# A minibinder against a copper(I)-binding protein

The binder covered a surface of strands and proline-rich loops on the copper(I)-binding protein from Thiotrichales. All structures and outcomes here were computed, and no affinity was measured.

Target sequence: MKRLLNAAILGLFISVTAACQAENKAAEQNTSKTAADSVQVENAFARAVPPGQPNSASFMTLVNSSDSDHSIKSAASPVATTVELHTHTNNNGVMEMRQVPQIDVPAKGRTELKPGGLHVMLIGLTKDLKVGETAQLTLTFEDGSTTTVEAPIQDVTPPSGSGHMGSMNQQAH

Starting binder: LSRYEFYRENFPAFEEWLERLFEVLKRGGPREREAFRRIYRLWRRFKRGEMDLDEFIDEFEKVFFMYFI

Computed backbone of the complex, before any changes:
Amino acid sequence: MKRLLNAAILGLFISVTAACQAENKAAEQNTSKTAADSVQVENAFARAVPPGQPNSASFMTLVNSSDSDHSIKSAASPVATTVELHTHTNNNGVMEMRQVPQIDVPAKGRTELKPGGLHVMLIGLTKDLKVGETAQLTLTFEDGSTTTVEAPIQDVTPPSGSGHMGSMNQQAH
Amino acid sequence: LSRYEFYRENFPAFEEWLERLFEVLKRGGPREREAFRRIYRLWRRFKRGEMDLDEFIDEFEKVFFMYFI
Repeated sequence: MKRLLNAAILGLFISVTAACQAENKAAEQNTSKTAADSVQVENAFARAVPPGQPNSASFMTLVNSSDSDHSIKSAASPVATTVELHTHTNNNGVMEMRQVPQIDVPAKGRTELKPGGLHVMLIGLTKDLKVGETAQLTLTFEDGSTTTVEAPIQDVTPPSGSGHMGSMNQQAH
Repeated sequence: LSRYEFYRENFPAFEEWLERLFEVLKRGGPREREAFRRIYRLWRRFKRGEMDLDEFIDEFEKVFFMYFI
């Protein structure tokens, strides 16, 4: 009877209670939402460029499901020495590419990165971009969260997008 | 290496790529056919010796980036 009154039984109950609280705390942490959790990437691709071209670009649609505005602040890729966020401007028939500090994705909205518009510029390609392969991109949002994008490498083709642009030009003019 | 040296080192592959591009563009919509006309005119001038390779690359890139980048 000397050893049986004891601390060991109370210790077991305390240990079980602590373990349950730790599990609950971990579960609650997993429900936090970041910009990366709120912004989905659709239809990503990278442009195959002619042999000898040192630069390319990647395109995608950014879809923000949240009630807060988000933005891409930077990007990186192992396929390029430098990655920048760019747009085209048309200045009296002269196309100019210009770096932008960010790409905004409005609350409950979409932002399209497309040829002739906003794009992720891939500067100093470290390898040839071959059709049938993918380029990996990492996008960094305003809150420091990141997402990884797998961008299939696409050649120039007369696809559905080509026909869509033709219809648009026909309508506009 | 300058981008002109990149093109020179890859010229046979670039020429093959460009010929494939012409076949694709001439079958496209109005925008693609306009891109074809602009690039093909530059290519013909280069092949006739009316511009050197560096000149061709500069003009080709302006058109290619306008339509596809």

Each mutant was made from, and compared with, the best binder so far, called the template.

## Tyr67 to Met

Tyr67, in the binder's third helix, only grazed target Pro115. In silico, its replacement left affinity about the same, and the template stood. Methionine grazed the same proline, suggesting a peripheral position.

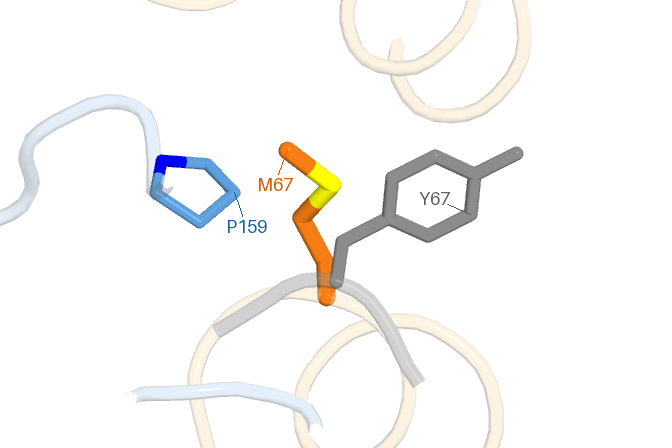
Tyr67 to Met, with the old side chain gray, the new one orange and target Pro159 blue. Throughout, dashed lines are the polar contacts of just the one model drawn; the text counts only contacts that most of the models share.

## Phe6 to Tyr, Phe64 to Tyr, Ile69 to Ala

Phe6 lay against target Gly52, Phe64 against Pro50 and Val156, and the terminal Ile69 against Arg47, Ala57 and Met121. Predicted binding moved sharply downward, and the mutant was dropped. No reliable pose emerged. Lost terminal bulk or a buried hydroxyl might have been responsible.

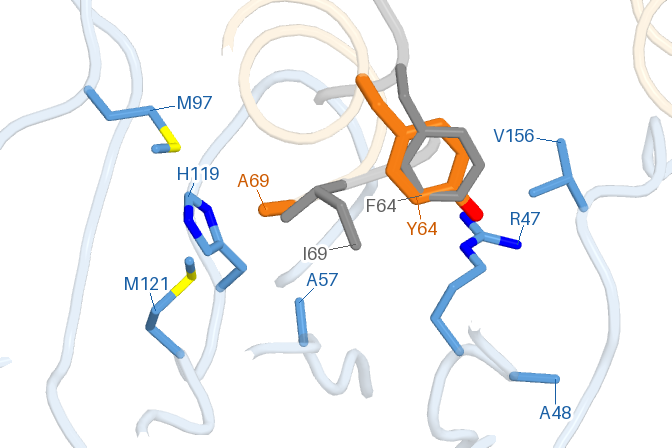
Ile69 to Ala and Phe64 to Tyr, with target Arg47, Ala57, Met121 and Val156.

## Glu32 to Tyr

Glu32, in the second helix, had no lasting target contact. Computationally, the mutant bound comparably to the template, which was retained. Tyrosine merely brushed target Val156, apparently too lightly to matter.

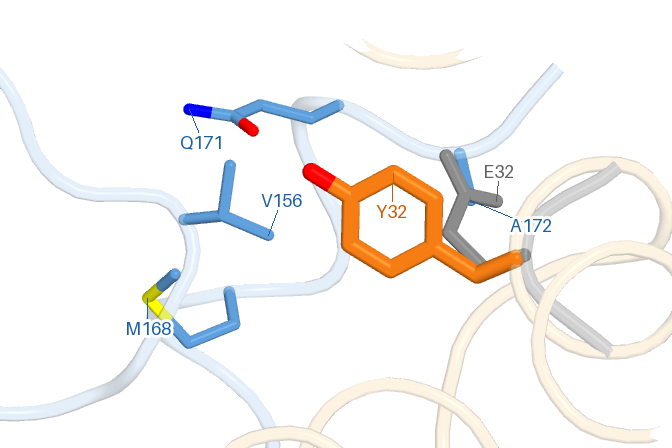
Glu32 to Tyr, the old binder superposed on the new pose, with target Val156 and Met168.

## Glu32 to Tyr, Phe64 to Trp, Ile69 to Ala

Glu32 lacked a steady partner, Phe64 touched target Pro50 and Val156, and Ile69 touched Arg47, Ala57 and Met121. These replacements made for a far worse predicted binder and were discarded. The pose was uncertain. Since Tyr32 alone was tolerated, suspicion fell on Trp64, Ala69 or both.

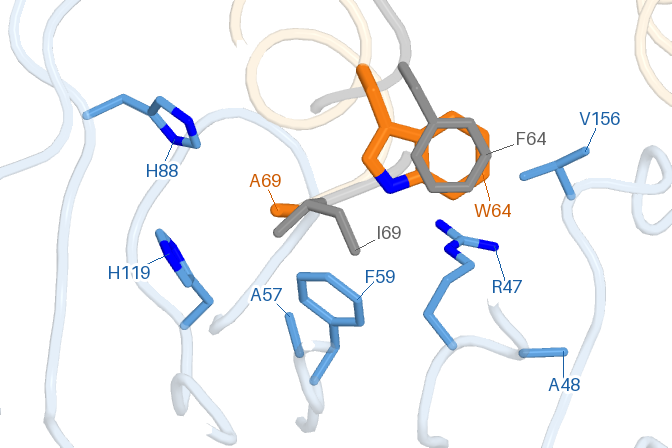
Ile69 to Ala and Phe64 to Trp, with target Arg47, Ala57 and Val156.

## Phe68 to Tyr

Phe68 rested on target Val156 and hydrogen-bonded through its backbone to Arg47. In silico, tyrosine lowered affinity and was not kept. The mutant could not be placed confidently; perhaps the hydroxyl suited a nonpolar contact poorly.

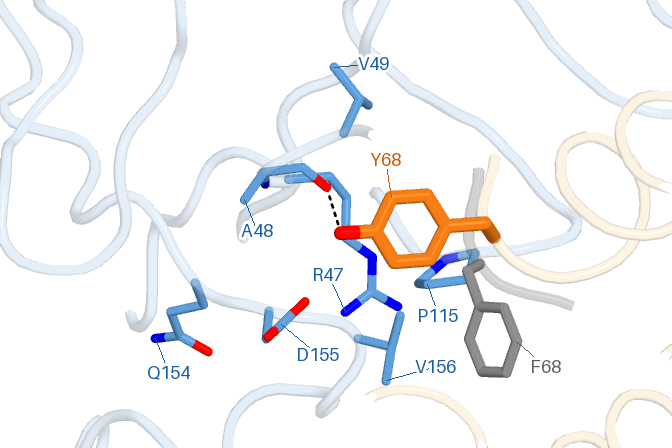
Phe68 to Tyr, with target Arg47, Val49 and Val156.

## Phe68 to Pro

Proline next replaced the same ring beside target Arg47 and Val156. Predicted binding moved in neither direction, so Phe68 stayed. Proline touched Val156 without the hydrogen bond, but in a different pose, which may have compensated for the loss.

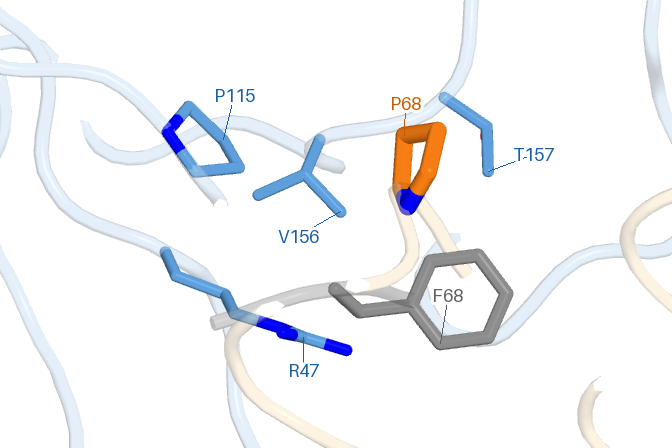
Phe68 to Pro, with target Arg47, Pro115 and Val156.

## Phe6 to Met, Phe14 to Trp, Arg31 to Lys

In the first helix, Phe6 met target Gly52 and Phe14 met Pro50; Arg31, in the second, had no steady partner. Computationally, the mutant matched the template and was set aside. Met6 still met Gly52, Lys31 remained free, and Trp14 spanned target Pro50 and Pro51 without evident net benefit.

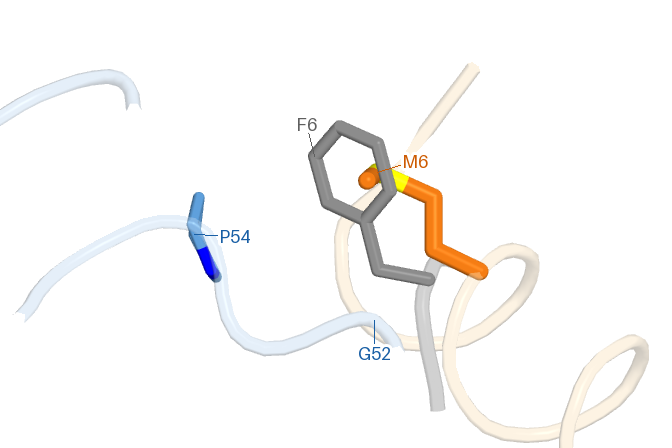
Phe6 to Met, with target Gly52 and Pro54.

## Phe6 to Tyr

Phe6, against target Gly52, was now replaced alone. Tyrosine made for a better predicted binder, which became the template. The ring covered target Pro51 as well, plausibly a favorable aromatic pairing with proline. Elsewhere, binder Glu32 reached target Pro159, while binder Val24 left Thr157.

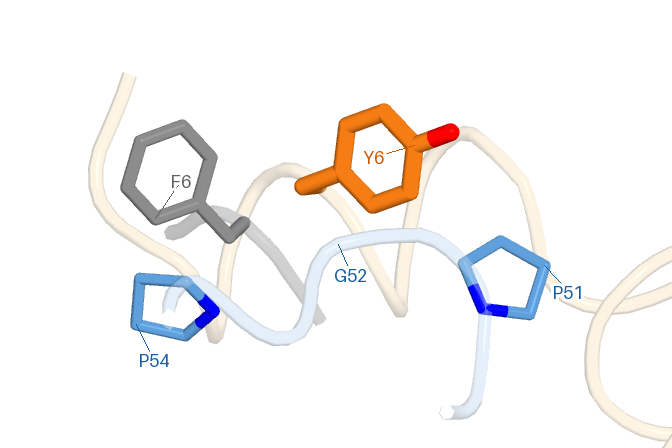
Phe6 to Tyr, with target Pro51, Gly52 and Pro54.

## Glu32 to Met

Glu32 now leaned on target Pro159. In silico, methionine did not appreciably alter affinity and was not adopted. It found no steady partner, so the Pro159 contact probably contributed little.

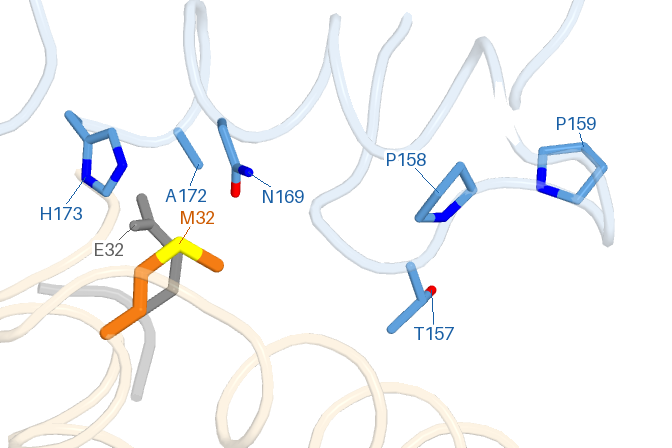
Glu32 to Met, with target Thr157, Pro158 and Pro159.

## Tyr6 to Arg, Ile69 to Val

Tyr6 covered target Pro51 and Gly52. Ile69 touched target Arg47, Ser56 and Ala57, its backbone hydrogen-bonding to His88. Predicted binding moved upward, and both replacements entered the template.

Arg6 kept Gly52, while Val69 only skimmed the target's strands and an adjoining loop. Binder Tyr7 gained target Gly52 and Gln53, and binder Asn10 gained Pro51. Broader coverage of that loop may explain the improvement, though neither replacement was isolated.

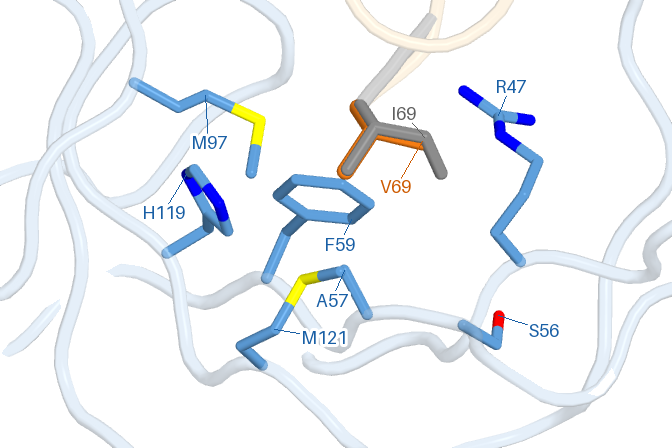
Ile69 to Val, with target Arg47, Ser56, Ala57 and His119.

## Trp17 to Ile, Phe65 to Leu

Trp17, in the first helix, spanned target Val49, Pro50 and Pro51; Phe65, in the third, touched Gln53, Met97 and Met121. Computationally, the mutant bound far less favorably than the template and was rejected. Ile17 lost Val49, Leu65 kept only Met121, and binder Glu61 lost its hydrogen bond to Gln53. The smaller side chains probably left gaps that new contacts elsewhere could not offset.

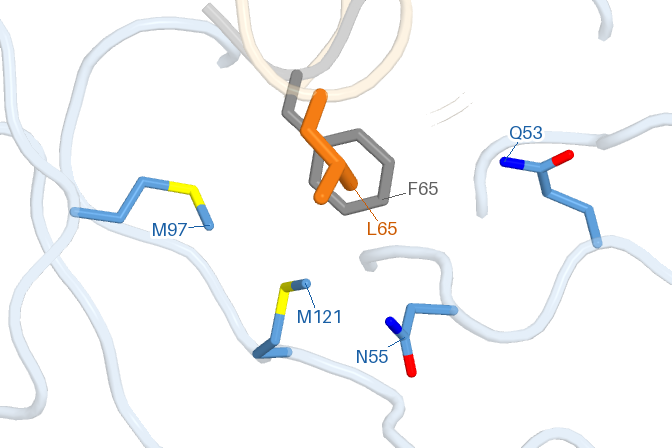
Phe65 to Leu, with target Gln53, Met97 and Met121.

## Leu21 to Val, Phe60 to Tyr, Phe65 to Val

Leu21 touched target Val156, Phe60 touched Pro50, and Phe65 touched Gln53, Met97 and Met121. Together the replacements made for a better predicted binder, and all were carried forward.

Val21 kept Val156 and Val65 kept only Met97. Tyr60, in the third helix, lay against Gln53 and hydrogen-bonded to it, as binder Glu61 ceased to do. Binder Arg20 gained a salt bridge to target Asp155. A hydroxyl suits a glutamine amide, so the new polar pairings may have outweighed the lost packing.

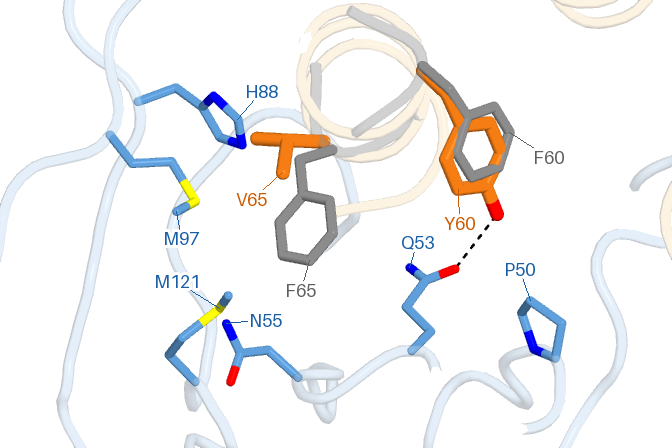
Phe65 to Val and Phe60 to Tyr, with target Pro50, Gln53 and Met97.

## Tyr60 to Asn

Tyr60 held target Gln53 by both packing and hydrogen bonding. In silico, asparagine lowered affinity greatly, and tyrosine stayed. Asn60 made no lasting target contact: although polar, it was presumably too short to reach.

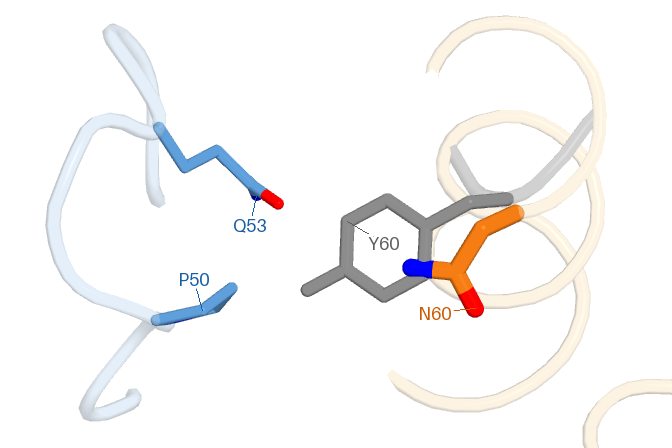
Tyr60 to Asn, with target Pro50 and Gln53.

## Val69 to Ile

Val69 now sat against target Ala57 and His119, with backbone hydrogen bonds to His88 and Gly116. Predicted binding moved upward, and isoleucine rejoined the template. It preserved those contacts and added target Arg47 and Ser56, while binder Glu32 reached Thr157. The extra carbon apparently filled the site better, hinting that the earlier paired gain owed more to Arg6, although the background had since changed.

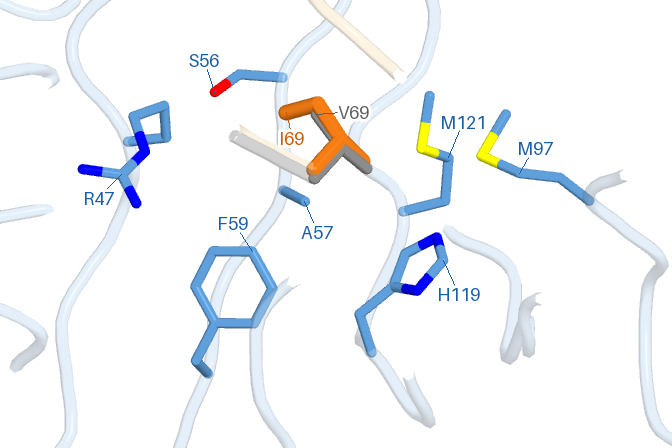
Val69 to Ile, with target Arg47, Ser56, Ala57 and His119.

## Arg3 to Trp, Val24 to Arg

Near opposite ends of the first helix, Arg3 touched target Pro54 and Val24 touched Thr157. Computationally, the mutant bound much like the template, which stood. Trp3 added target Gly124, and Arg24 hydrogen-bonded to Thr157 and formed a salt bridge with Asp155. Binder Arg20 lost its own bridge to Asp155, so one arginine may simply have displaced another.

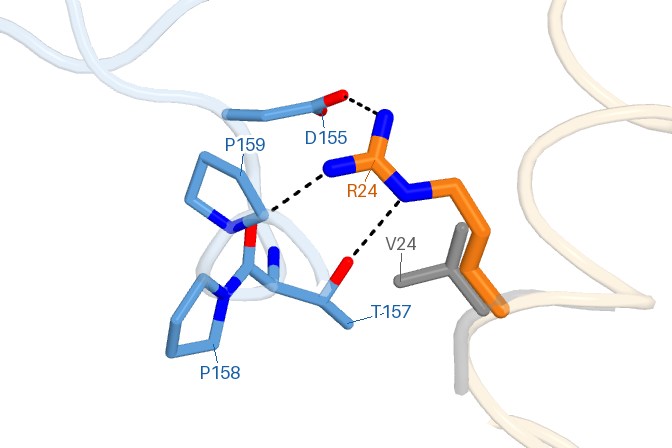
Val24 to Arg, with target Asp155 and Thr157.

## Ala13 to Val, Tyr60 to Thr, Glu61 to Ile

Ala13 touched target Pro51, Tyr60 held Gln53, and Glu61 grazed Gln53 and Pro54. The replacements made for a much worse predicted binder and were dropped. In a shifted pose, Val13 kept Pro51 and Ile61 reached target Pro50, but Thr60 had no steady partner, and binder Arg3 and Arg6 lost their packing on that loop. Losing Tyr60 was a likely contributor, given the asparagine result.

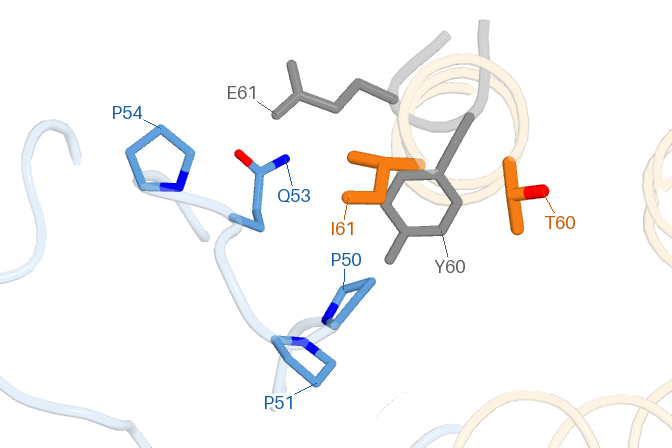
Glu61 to Ile and Tyr60 to Thr, with target Pro50, Gln53 and Pro54.

## Glu61 to Arg

Glu61 only brushed target Gln53 and Pro54. In silico, reversing its charge lowered affinity steeply, and glutamate remained. Arg61 had no steady target contact. Binder Tyr7 took over from Tyr60 in hydrogen-bonding to Gln53, and both Tyr7 and Arg3 left Pro54. Glutamate may therefore have acted indirectly, by positioning other binder side chains.

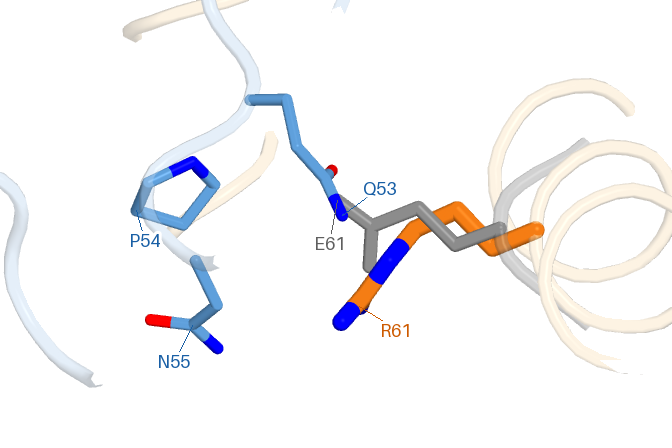
Glu61 to Arg, with target Gln53, Pro54 and Asn55.

## Phe14 to Tyr, Glu61 to His, Ile69 to Val

Phe14 touched target Pro50, Glu61 grazed Gln53 and Pro54, and Ile69 lay against Arg47, Ser56, Ala57 and His119. Predicted binding moved sharply downward, leaving the template in place. Tyr14 kept Pro50, His61 brushed Gln53, and Val69 gave up Arg47 and Ser56 while gaining target Met121. Binder Arg3, Arg6 and Tyr7 all left Pro54. This echoed earlier results at positions 61 and 69, though the blame could not be apportioned.

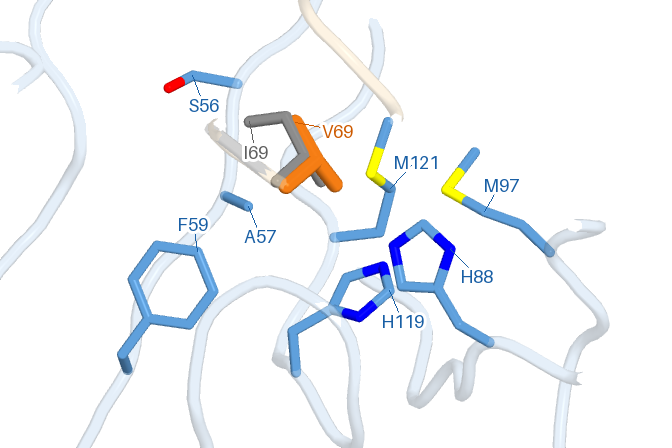
Ile69 to Val, with target Ser56, Ala57, His119 and Met121.

## The resulting binder

The best design was the template obtained with Val69 to Ile. It differed from the start by Phe6 to Arg, Leu21 to Val, Phe60 to Tyr and Phe65 to Val, and was predicted to bind far better, with a confidently modelled interface.

Final binder: LSRYERYRENFPAFEEWLERVFEVLKRGGPREREAFRRIYRLWRRFKRGEMDLDEFIDEYEKVFVMYFI

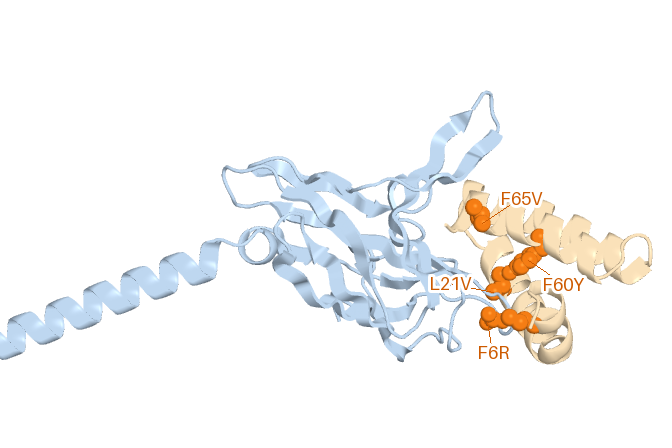
The final complex, with the target pale blue, the binder pale orange and side chains differing from the start as orange spheres.

## What the predictions favored

The predictions favored broad coverage of the target loop from Val49 to Pro54. Binder Tyr7, Phe14 and Trp17 supplied rings against its prolines, supported by Arg3, Arg6, Asn10 and Ala13, with position 6 accepting varied large side chains. Position 60 favored tyrosine, long enough to hydrogen-bond to target Gln53, and position 61 favored glutamate despite its scant direct contact.

On the target's strands, the favored terminal residue was isoleucine at binder position 69, combining nonpolar packing with backbone hydrogen bonds. Hydrophobic binder residues, including Val21, Phe64 and Phe68, surrounded target Val156, beside a salt bridge from binder Arg20 to Asp155.

The predictions argued against short side chains at binder position 60, arginine at 61 and tyrosine at 68. They also disfavored shrinking 17 and 65 together, or combining Ala69 with a larger aromatic at 64. Replacements at 32 and 67 offered no predicted gain.